Student: The target is an RsbT co-antagonist protein RsbRD N-terminal domain-containing protein from Desulfobacterales. Its sequence is: MDSYEAFIAFSQSEKIKSALIWISHSLEQLSSFSAGEKQGAEKIIRTLLGMIAHETHLSRRLARGETWKEVAKHIDQAMVMIYSGVPQEATFHLTRALTQVTSISHESMSVLKEKGFFENEE

The starting binder is a nanobody: EVQLVESGGGLVQPGGSLRLSCAASGGTIRNSIVGWFRQAPGKEREFVAAIQADNQVAAYADSVKGRFTISADNSKNTAYLQMNSLKPEDTAVYYCAKSRGDGYSDWGQGTLVTVSS

In silico complex, binder last:
Amino acid sequence: MDSYEAFIAFSQSEKIKSALIWISHSLEQLSSFSAGEKQGAEKIIRTLLGMIAHETHLSRRLARGETWKEVAKHIDQAMVMIYSGVPQEATFHLTRALTQVTSISHESMSVLKEKGFFENEE
Amino acid sequence: EVQLVESGGGLVQPGGSLRLSCAASGGTIRNSIVGWFRQAPGKEREFVAAIQADNQVAAYADSVKGRFTISADNSKNTAYLQMNSLKPEDTAVYYCAKSRGDGYSDWGQGTLVTVSS
């Protein structure tokens, strides 16, 4: 992994990690909504998850990590559960994606440290 | 205008297997999630399994994981539900449905599965 790939992997993994956390919390709050509110909230959640799926596929092309393929698979599985009317089942798949993207974040940060990105120039 | 027709239901003994088919016409299952739902007498319709036809990503209800397998054949415009190790609790009318966007909009007429001695 070169410096460019490590930078992209770190930036993308941190972004996707945060988004997955926010989506998971939003799904947990659905049970407190009325039926009409739940329908609207689910639509927004599906839209955001689709955007995260797009960012994940972009990361596969830019960072060339096989782990990104597994992240994308888990996000797609979560999407299937939400579209199927069982959003509570989506959380399992989002947790799997979160584990994988967190691993990418740690690995890419280690590469950046190894290449001296956090050392003083002097 | 997509029409979905289920087939393959019937009477089977506990521990047996059945394969359900959901044939689509008047439209494609591509770019769609195809799902199976079931409804036992006096109960609400419940989710069984779903698959995204384009990438073959599948998801299952906990009650059927390890026993049922959903698949989609885009060239035949058909989704399948392979049901193994059937139990009396699986007795229900099984419906296939096709989703695009905000939920399942196209439904089949249902096929009856009876698991009994």
């Amino acid at each position: 992994m070169d410096s460019y790939e490590a930078f992209i992997a770190f930036s993308q993994s941190e972004k996707i990690k945060s988004a997955l956390i926010w989506i998971s919390h939003s799904l947990e709050q659905l049970s407190s909504f009325s039926a009409g509110e739940k329908q609207g909230a689910e639509k927004i959640i599906r839209t955001l998850l689709g955007m995260i799926a797009h960012e994940t596929h972009l990361s596969r092309r830019l960072a060339r990590g096989e782990t990104w393929k597994e992240v994308a698979k888990h996000i797609d599985q979560a999407m299937v559960m939400i579209y199927s009317g069982v959003p509570q089942e989506a959380t399992f798949h989002l947790t799997r994606a979160l584990t994988q993207v967190t691993s990418i974040s740690h690995e890419s940060m280690s590469v950046l440290k190894e290449k001296g990105f956090f050392e003083n120039e002097e | 205008e997509v029409q979905l027709v289920e087939s393959g239901g019937g009477l089977v003994q506990p521990g047996g297997s059945l394969r359900l088919s959901c044939a689509a016409s008047g439209g494609t299952i591509r770019n769609s999630i195809v799902g199976w739902f079931r409804q036992a007498p006096g109960k609400e319709r419940e989710f069984v399994a779903a698959i995204q036809a384009d990438n073959q990503v599948a998801a299952y209800a906990d009650s059927v994981k390890g026993r049922f397998t959903i698949s989609a054949d885009n060239s035949k415009n058909t989704a399948y539900l392979q049901m193994n190790s059937l139990k009396p609790e699986d007795t229900a009318v099984y419906y296939c449905a096709k989703s695009r966007g905000d939920g399942y909009s196209d439904w089949g007429q249902g096929t009856l599965v009876t698991v009994s001695s």

What is the site like?

Tutor: It is a mostly helical surface that includes hydrophobic Val80 and Met81, aromatic Tyr83, polar Gln77 and Ser84, and charged Lys43, Arg46 and Asp76. Numbering runs sequentially along each chain, not by an antibody scheme. Every structure and every effect on binding here is computed, not measured.

Student: What does glutamate in place of Tyr104, in the binder's CDR3 loop, do?

Tutor: The starting design, our first reference, has no reliable placement on the target, so the tyrosine's contacts are unknown. The mutation is predicted to impair binding. The mutant cannot be placed either, leaving the cost of trading a ring for a charge unexplained.

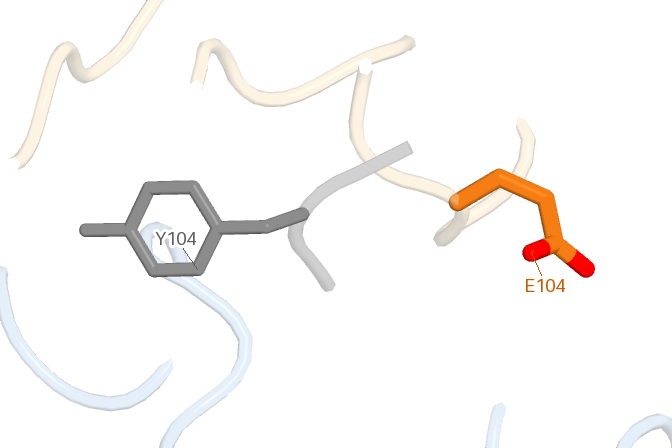
Glutamate (orange) in place of Tyr104 (gray), with the old binder laid onto the new pose; target residues, blue in other close-ups, are too distant to appear. Here and below, any dashes link polar atoms that lie close in one sampled model; only those that persist from model to model count as bonds in the text.

Student: And methionine in place of Gly101, in the same loop?

Tutor: The glycine has no known partners. Predicted binding is reduced, and the mutant's position is too uncertain to show why.

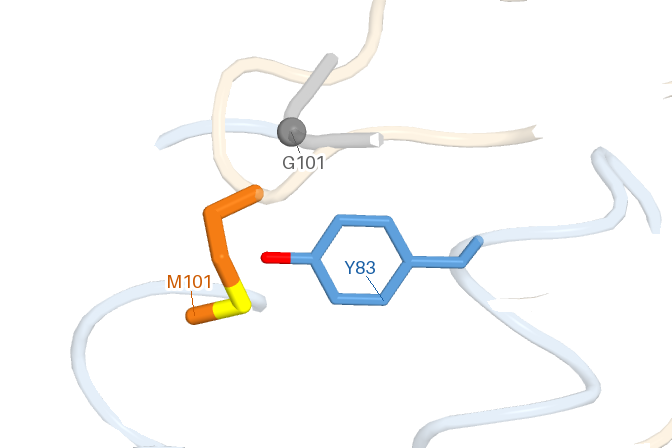
Methionine in place of Gly101, with target Tyr83.

Student: What about isoleucine in place of Ala59, in CDR2?

Tutor: What the alanine touches is unresolved. The calculation disfavors the larger, branched side chain, without a dependable structure to interpret.

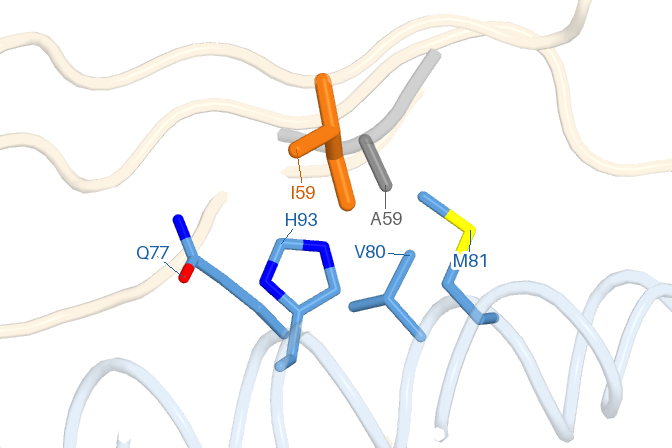
Isoleucine in place of Ala59, with target Gln77, Val80, Met81 and His93.

Student: How does asparagine in place of Tyr104 fare?

Tutor: With the tyrosine's role still unknown, this is predicted to diminish binding. No contacts can be assigned, though both polar replacements faring poorly suggests that something about tyrosine is useful.

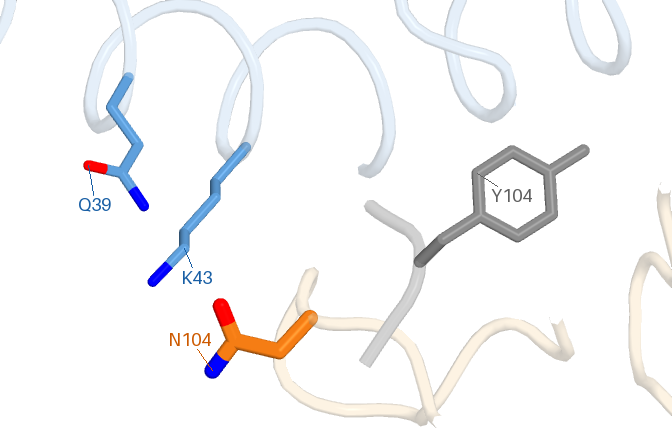
Asparagine in place of Tyr104, with target Gln39 and Lys43 and the old binder laid onto the new pose.

Student: And arginine in place of Ala50, in CDR2?

Tutor: This alanine's partners are also undefined. Predicted binding is reduced. A long, charged side chain may be hard to accommodate, but no trustworthy pose confirms that.

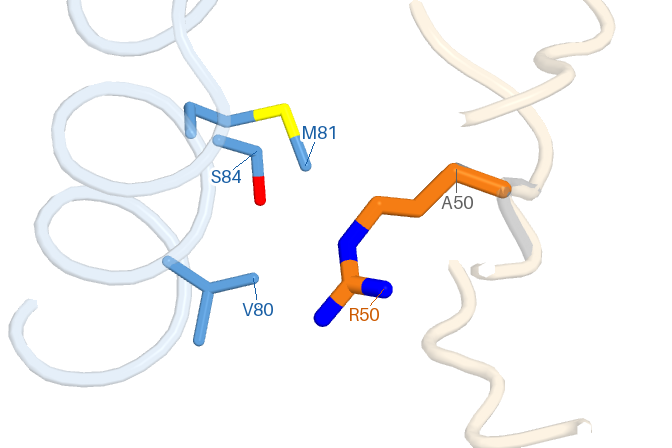
Arginine in place of Ala50, with target Val80, Met81 and Ser84 and the old binder laid onto the new pose.

Student: What of leucine in place of Val57, also in CDR2?

Tutor: The valine has no established contacts. Leucine, although also hydrophobic, is disfavored by the calculation, and the arrangement stays too doubtful to supply a reason.

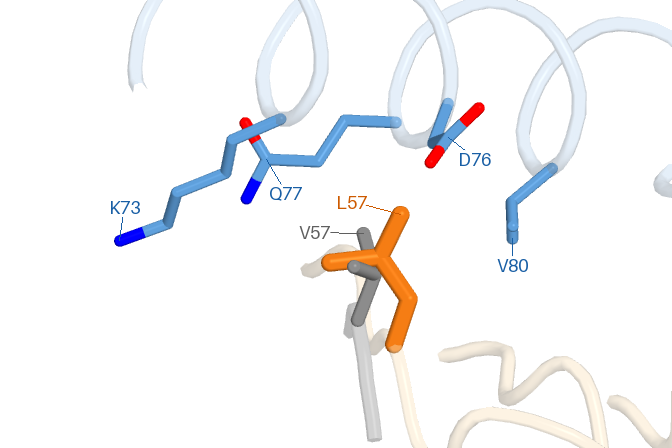
Leucine in place of Val57, with target Lys73, Asp76, Gln77 and Val80.

Student: And valine in place of Gly101?

Tutor: Again the glycine's surroundings are uncertain. Valine is predicted to impair binding, with no settled pose. Like methionine, it may restrict a backbone that needs glycine's freedom. The starting design remains the reference.

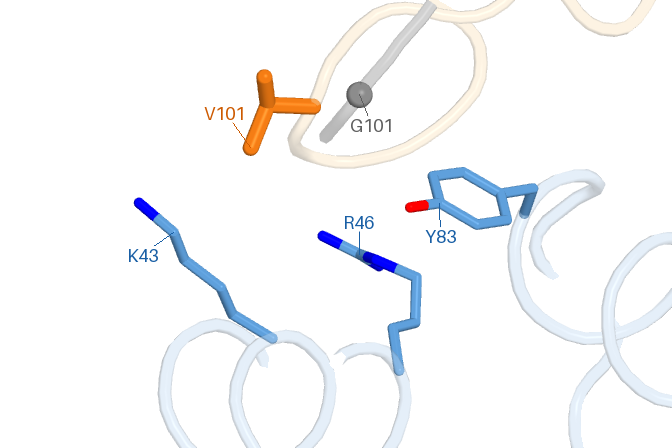
Valine in place of Gly101, with target Lys43, Arg46 and Tyr83.

Student: What happens with glycine in place of Ser105, in CDR3?

Tutor: The serine has no assignable contacts. Predicted binding is greatly improved, and this mutant becomes the reference. The nanobody now takes a well-defined position, yet Gly105 makes no lasting contact with the target. The effect is probably indirect: glycine allows backbone angles that serine resists, which may let CDR3 settle against the site.

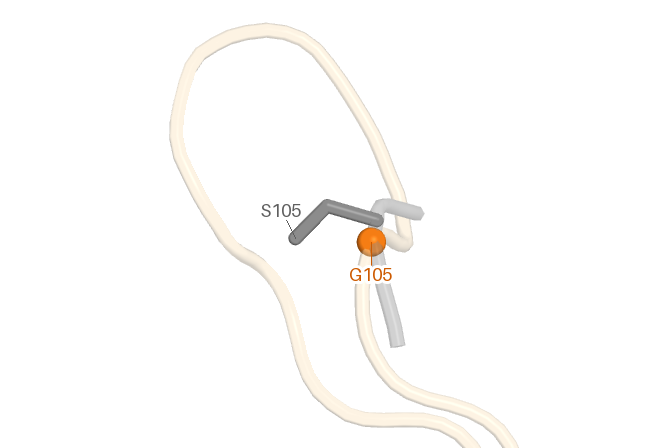
Glycine in place of Ser105, with no target residue near enough to draw.

Student: From there, what about leucine in place of Ala59?

Tutor: Ala59 now rests against target Val80 and Met81. Leucine is predicted to diminish binding sharply. The defined pose disappears, suggesting that this spot has room for a methyl group and little more.

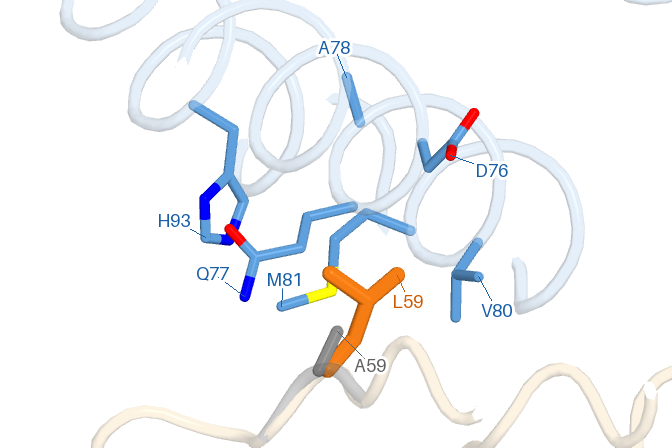
Leucine in place of Ala59, laid onto the earlier design's pose, with target residues including Gln77, Val80 and Met81.

Student: And phenylalanine in place of Ala50?

Tutor: Ala50 just grazes target Val80 and Ser84. The calculation strongly disfavors the mutant, which can no longer be placed reliably. Together with arginine, this suggests that bulk is unwelcome here. A light contact need not mean there is a cavity to fill.

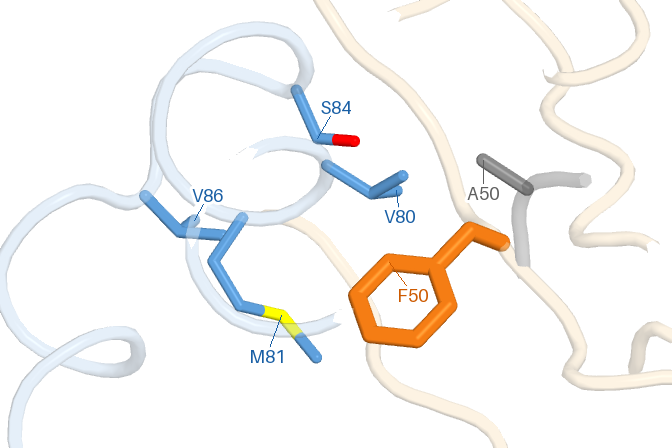
Phenylalanine in place of Ala50, with target Val80, Met81, Ser84 and Val86.

Student: What does lysine in place of Gln52, in CDR2, do?

Tutor: The glutamine has no consistent partner on the target. Lysine is predicted to boost binding and joins Gly105 in the reference. It lies against target Asp76 and Val80 and forms a salt bridge with Asp76, while binder Ala59 gains contact with target Gln77. Lysine probably suits this spot because its hydrocarbon stem can meet the valine while its positive tip reaches the acid.

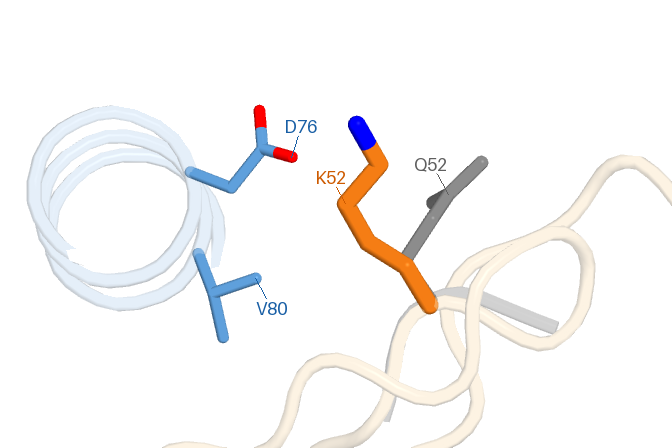
Lysine in place of Gln52, with target Asp76 and Val80.

Student: How about tyrosine in place of Ser99, in CDR3?

Tutor: Ser99 sits against target Tyr83. Predicted binding is much reduced. The new ring still touches Tyr83, but that target residue loses its hydrogen bonds to the backbone of binder Gly101 and Gly103, and its packing with binder Tyr104. The extra bulk seems to pry the loop away.

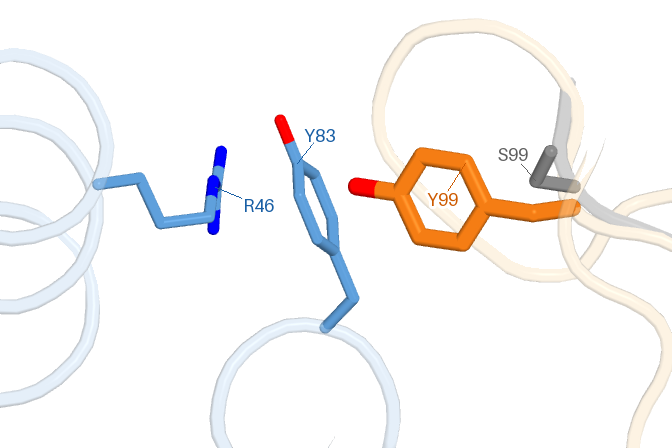
Tyrosine in place of Ser99, with target Arg46 and Tyr83.

Student: And isoleucine in place of Val57?

Tutor: In the reference, Val57 leans on target Asp76 and Gln77. Isoleucine is predicted to impair binding severely. It keeps both partners and adds target Lys73, so the contacts do not explain the result. Since leucine is also disfavored in the starting design, there may be a size limit.

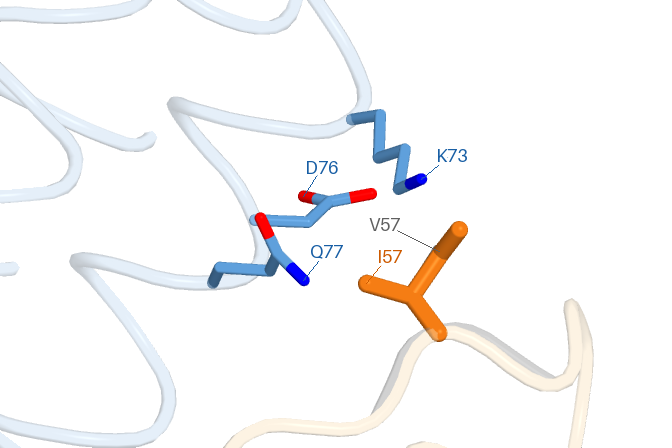
Isoleucine in place of Val57, with target Lys73, Asp76 and Gln77.

Student: What about isoleucine in place of Gly101?

Tutor: The glycine's backbone now hydrogen-bonds to target Tyr83. This mutant is heavily disfavored by the calculation. The bond is gone, and isoleucine only brushes target Arg46 and Tyr83. As with methionine and valine, a bulky side chain may be incompatible with the turn the loop needs.

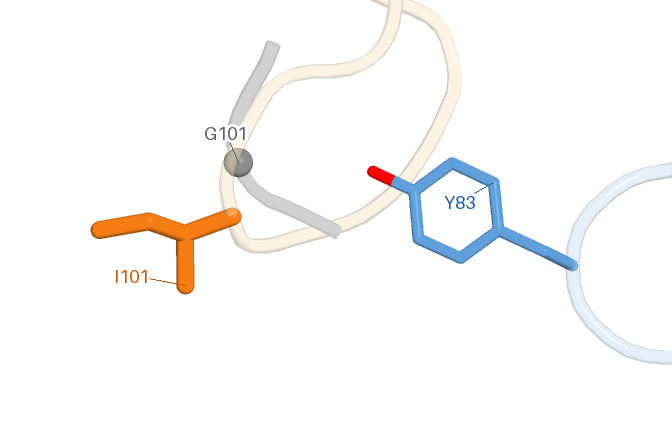
Isoleucine in place of Gly101, with target Tyr83.

Student: And histidine in place of Asn55, in CDR2?

Tutor: Asn55 makes a hydrogen bond to target Asp76. Predicted binding is reduced. Histidine retains a bond to Asp76 and also meets target His57, but binder Lys52 loses its salt bridge. The ring may disturb the way these neighbors share the aspartate, costing more than its new contact returns.

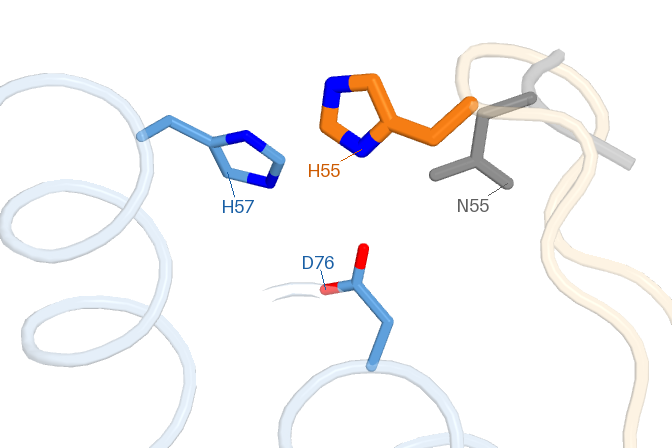
Histidine in place of Asn55, with target His57 and Asp76.

Student: What does phenylalanine in place of Tyr104 do?

Tutor: Tyr104 lies against target Tyr83 and Ser84 and hydrogen-bonds to Ser84. Removing its hydroxyl is predicted to diminish binding greatly. The ring keeps both neighbors, but the hydrogen bond is lost. Binder Ala59 also parts from target Gln77, and target Tyr83 loses its contact with binder Ser99 and its bond to binder Gly101. The hydroxyl probably helps align the wider interface. Given the earlier glutamate and asparagine results, the position seems to need ring and hydroxyl together.

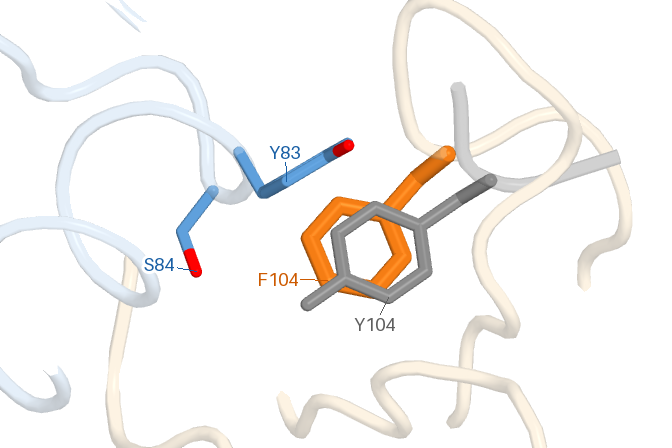
Phenylalanine in place of Tyr104, with target Tyr83 and Ser84.

Student: How does isoleucine in place of Ala59 fare in the present reference?

Tutor: Here the alanine nestles among target Gln77, Val80 and Met81. Predicted binding is sharply reduced, and the nanobody's placement becomes uncertain. Every enlargement tried at this position points to crowding, even though the added atoms are hydrophobic.

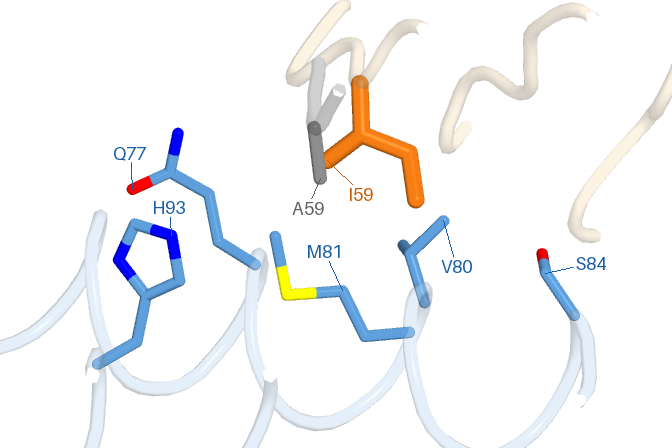
Isoleucine in place of Ala59, with target Gln77, Val80, Met81, Ser84 and His93.

Student: And threonine in place of Gly103, in CDR3?

Tutor: Gly103 hydrogen-bonds through its backbone to target Tyr83. Threonine is predicted to improve binding and is carried into the reference. It keeps that bond and adds no target partner, so the contacts leave the gain unexplained. Its branched side chain may steady the loop in a shape that already fits.

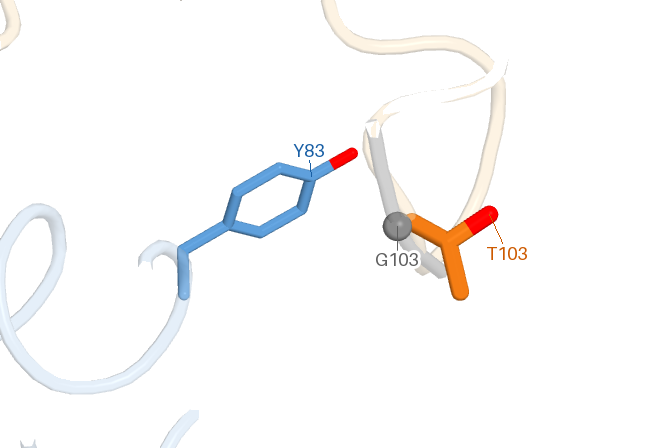
Threonine in place of Gly103, with target Tyr83.

Student: What about leucine in place of Ile33, in CDR1?

Tutor: Ile33 presses against target Tyr83. Predicted binding is essentially unchanged, so the reference keeps isoleucine. Leucine touches target Val80 as well as Tyr83, but the two isomers apparently offer similar hydrophobic cover.

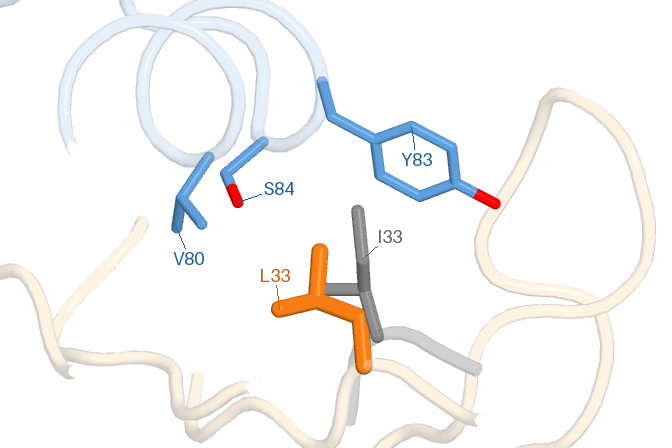
Leucine in place of Ile33, with target Val80, Tyr83 and Ser84.

Student: Which design comes out best overall?

Tutor: The one with lysine in place of Gln52, threonine in place of Gly103 and glycine in place of Ser105. Its predicted binding is greatly improved over the start, and its interface is modelled with confidence. Its sequence is: EVQLVESGGGLVQPGGSLRLSCAASGGTIRNSIVGWFRQAPGKEREFVAAIKADNQVAAYADSVKGRFTISADNSKNTAYLQMNSLKPEDTAVYYCAKSRGDTYGDWGQGTLVTVSS

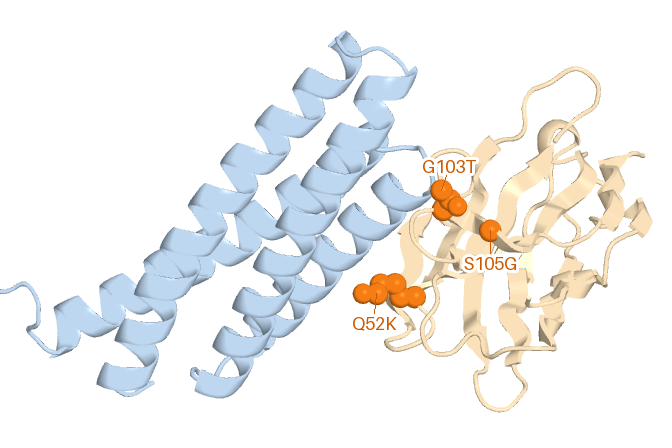
The whole final complex, with the target pale blue, the binder pale orange and side chains that differ from the start as orange spheres.

Student: So what does this target want from a binder?

Tutor: The predictions favor a close fit around target Tyr83. The binder supplies an aliphatic side chain at 33, a small serine at 99, and backbone hydrogen bonds from Gly101 and Thr103. Its Tyr104 adds a ring against Tyr83 and a hydrogen bond to target Ser84. Glycine is favored at binder positions 101 and 105 but threonine at 103, so loop flexibility is best judged position by position.

In CDR2, they favor positive Lys52 and hydrogen-bonding Asn55 facing target Asp76, with compact Val57 and Ala59 against the helix. The model also shows binder Asp102 forming salt bridges with target Lys43 and Arg46, the backbone of binder Ala58 bonding to target Gln77, and the binder's framework Phe47 covering target Met81, Ser84 and Val86, though no mutant tests these.

The predictions argue against added bulk at binder positions 50, 57, 59, 99 and 101, against removing the hydroxyl of Tyr104, and against gaining a contact at the expense of the salt bridge to target Asp76.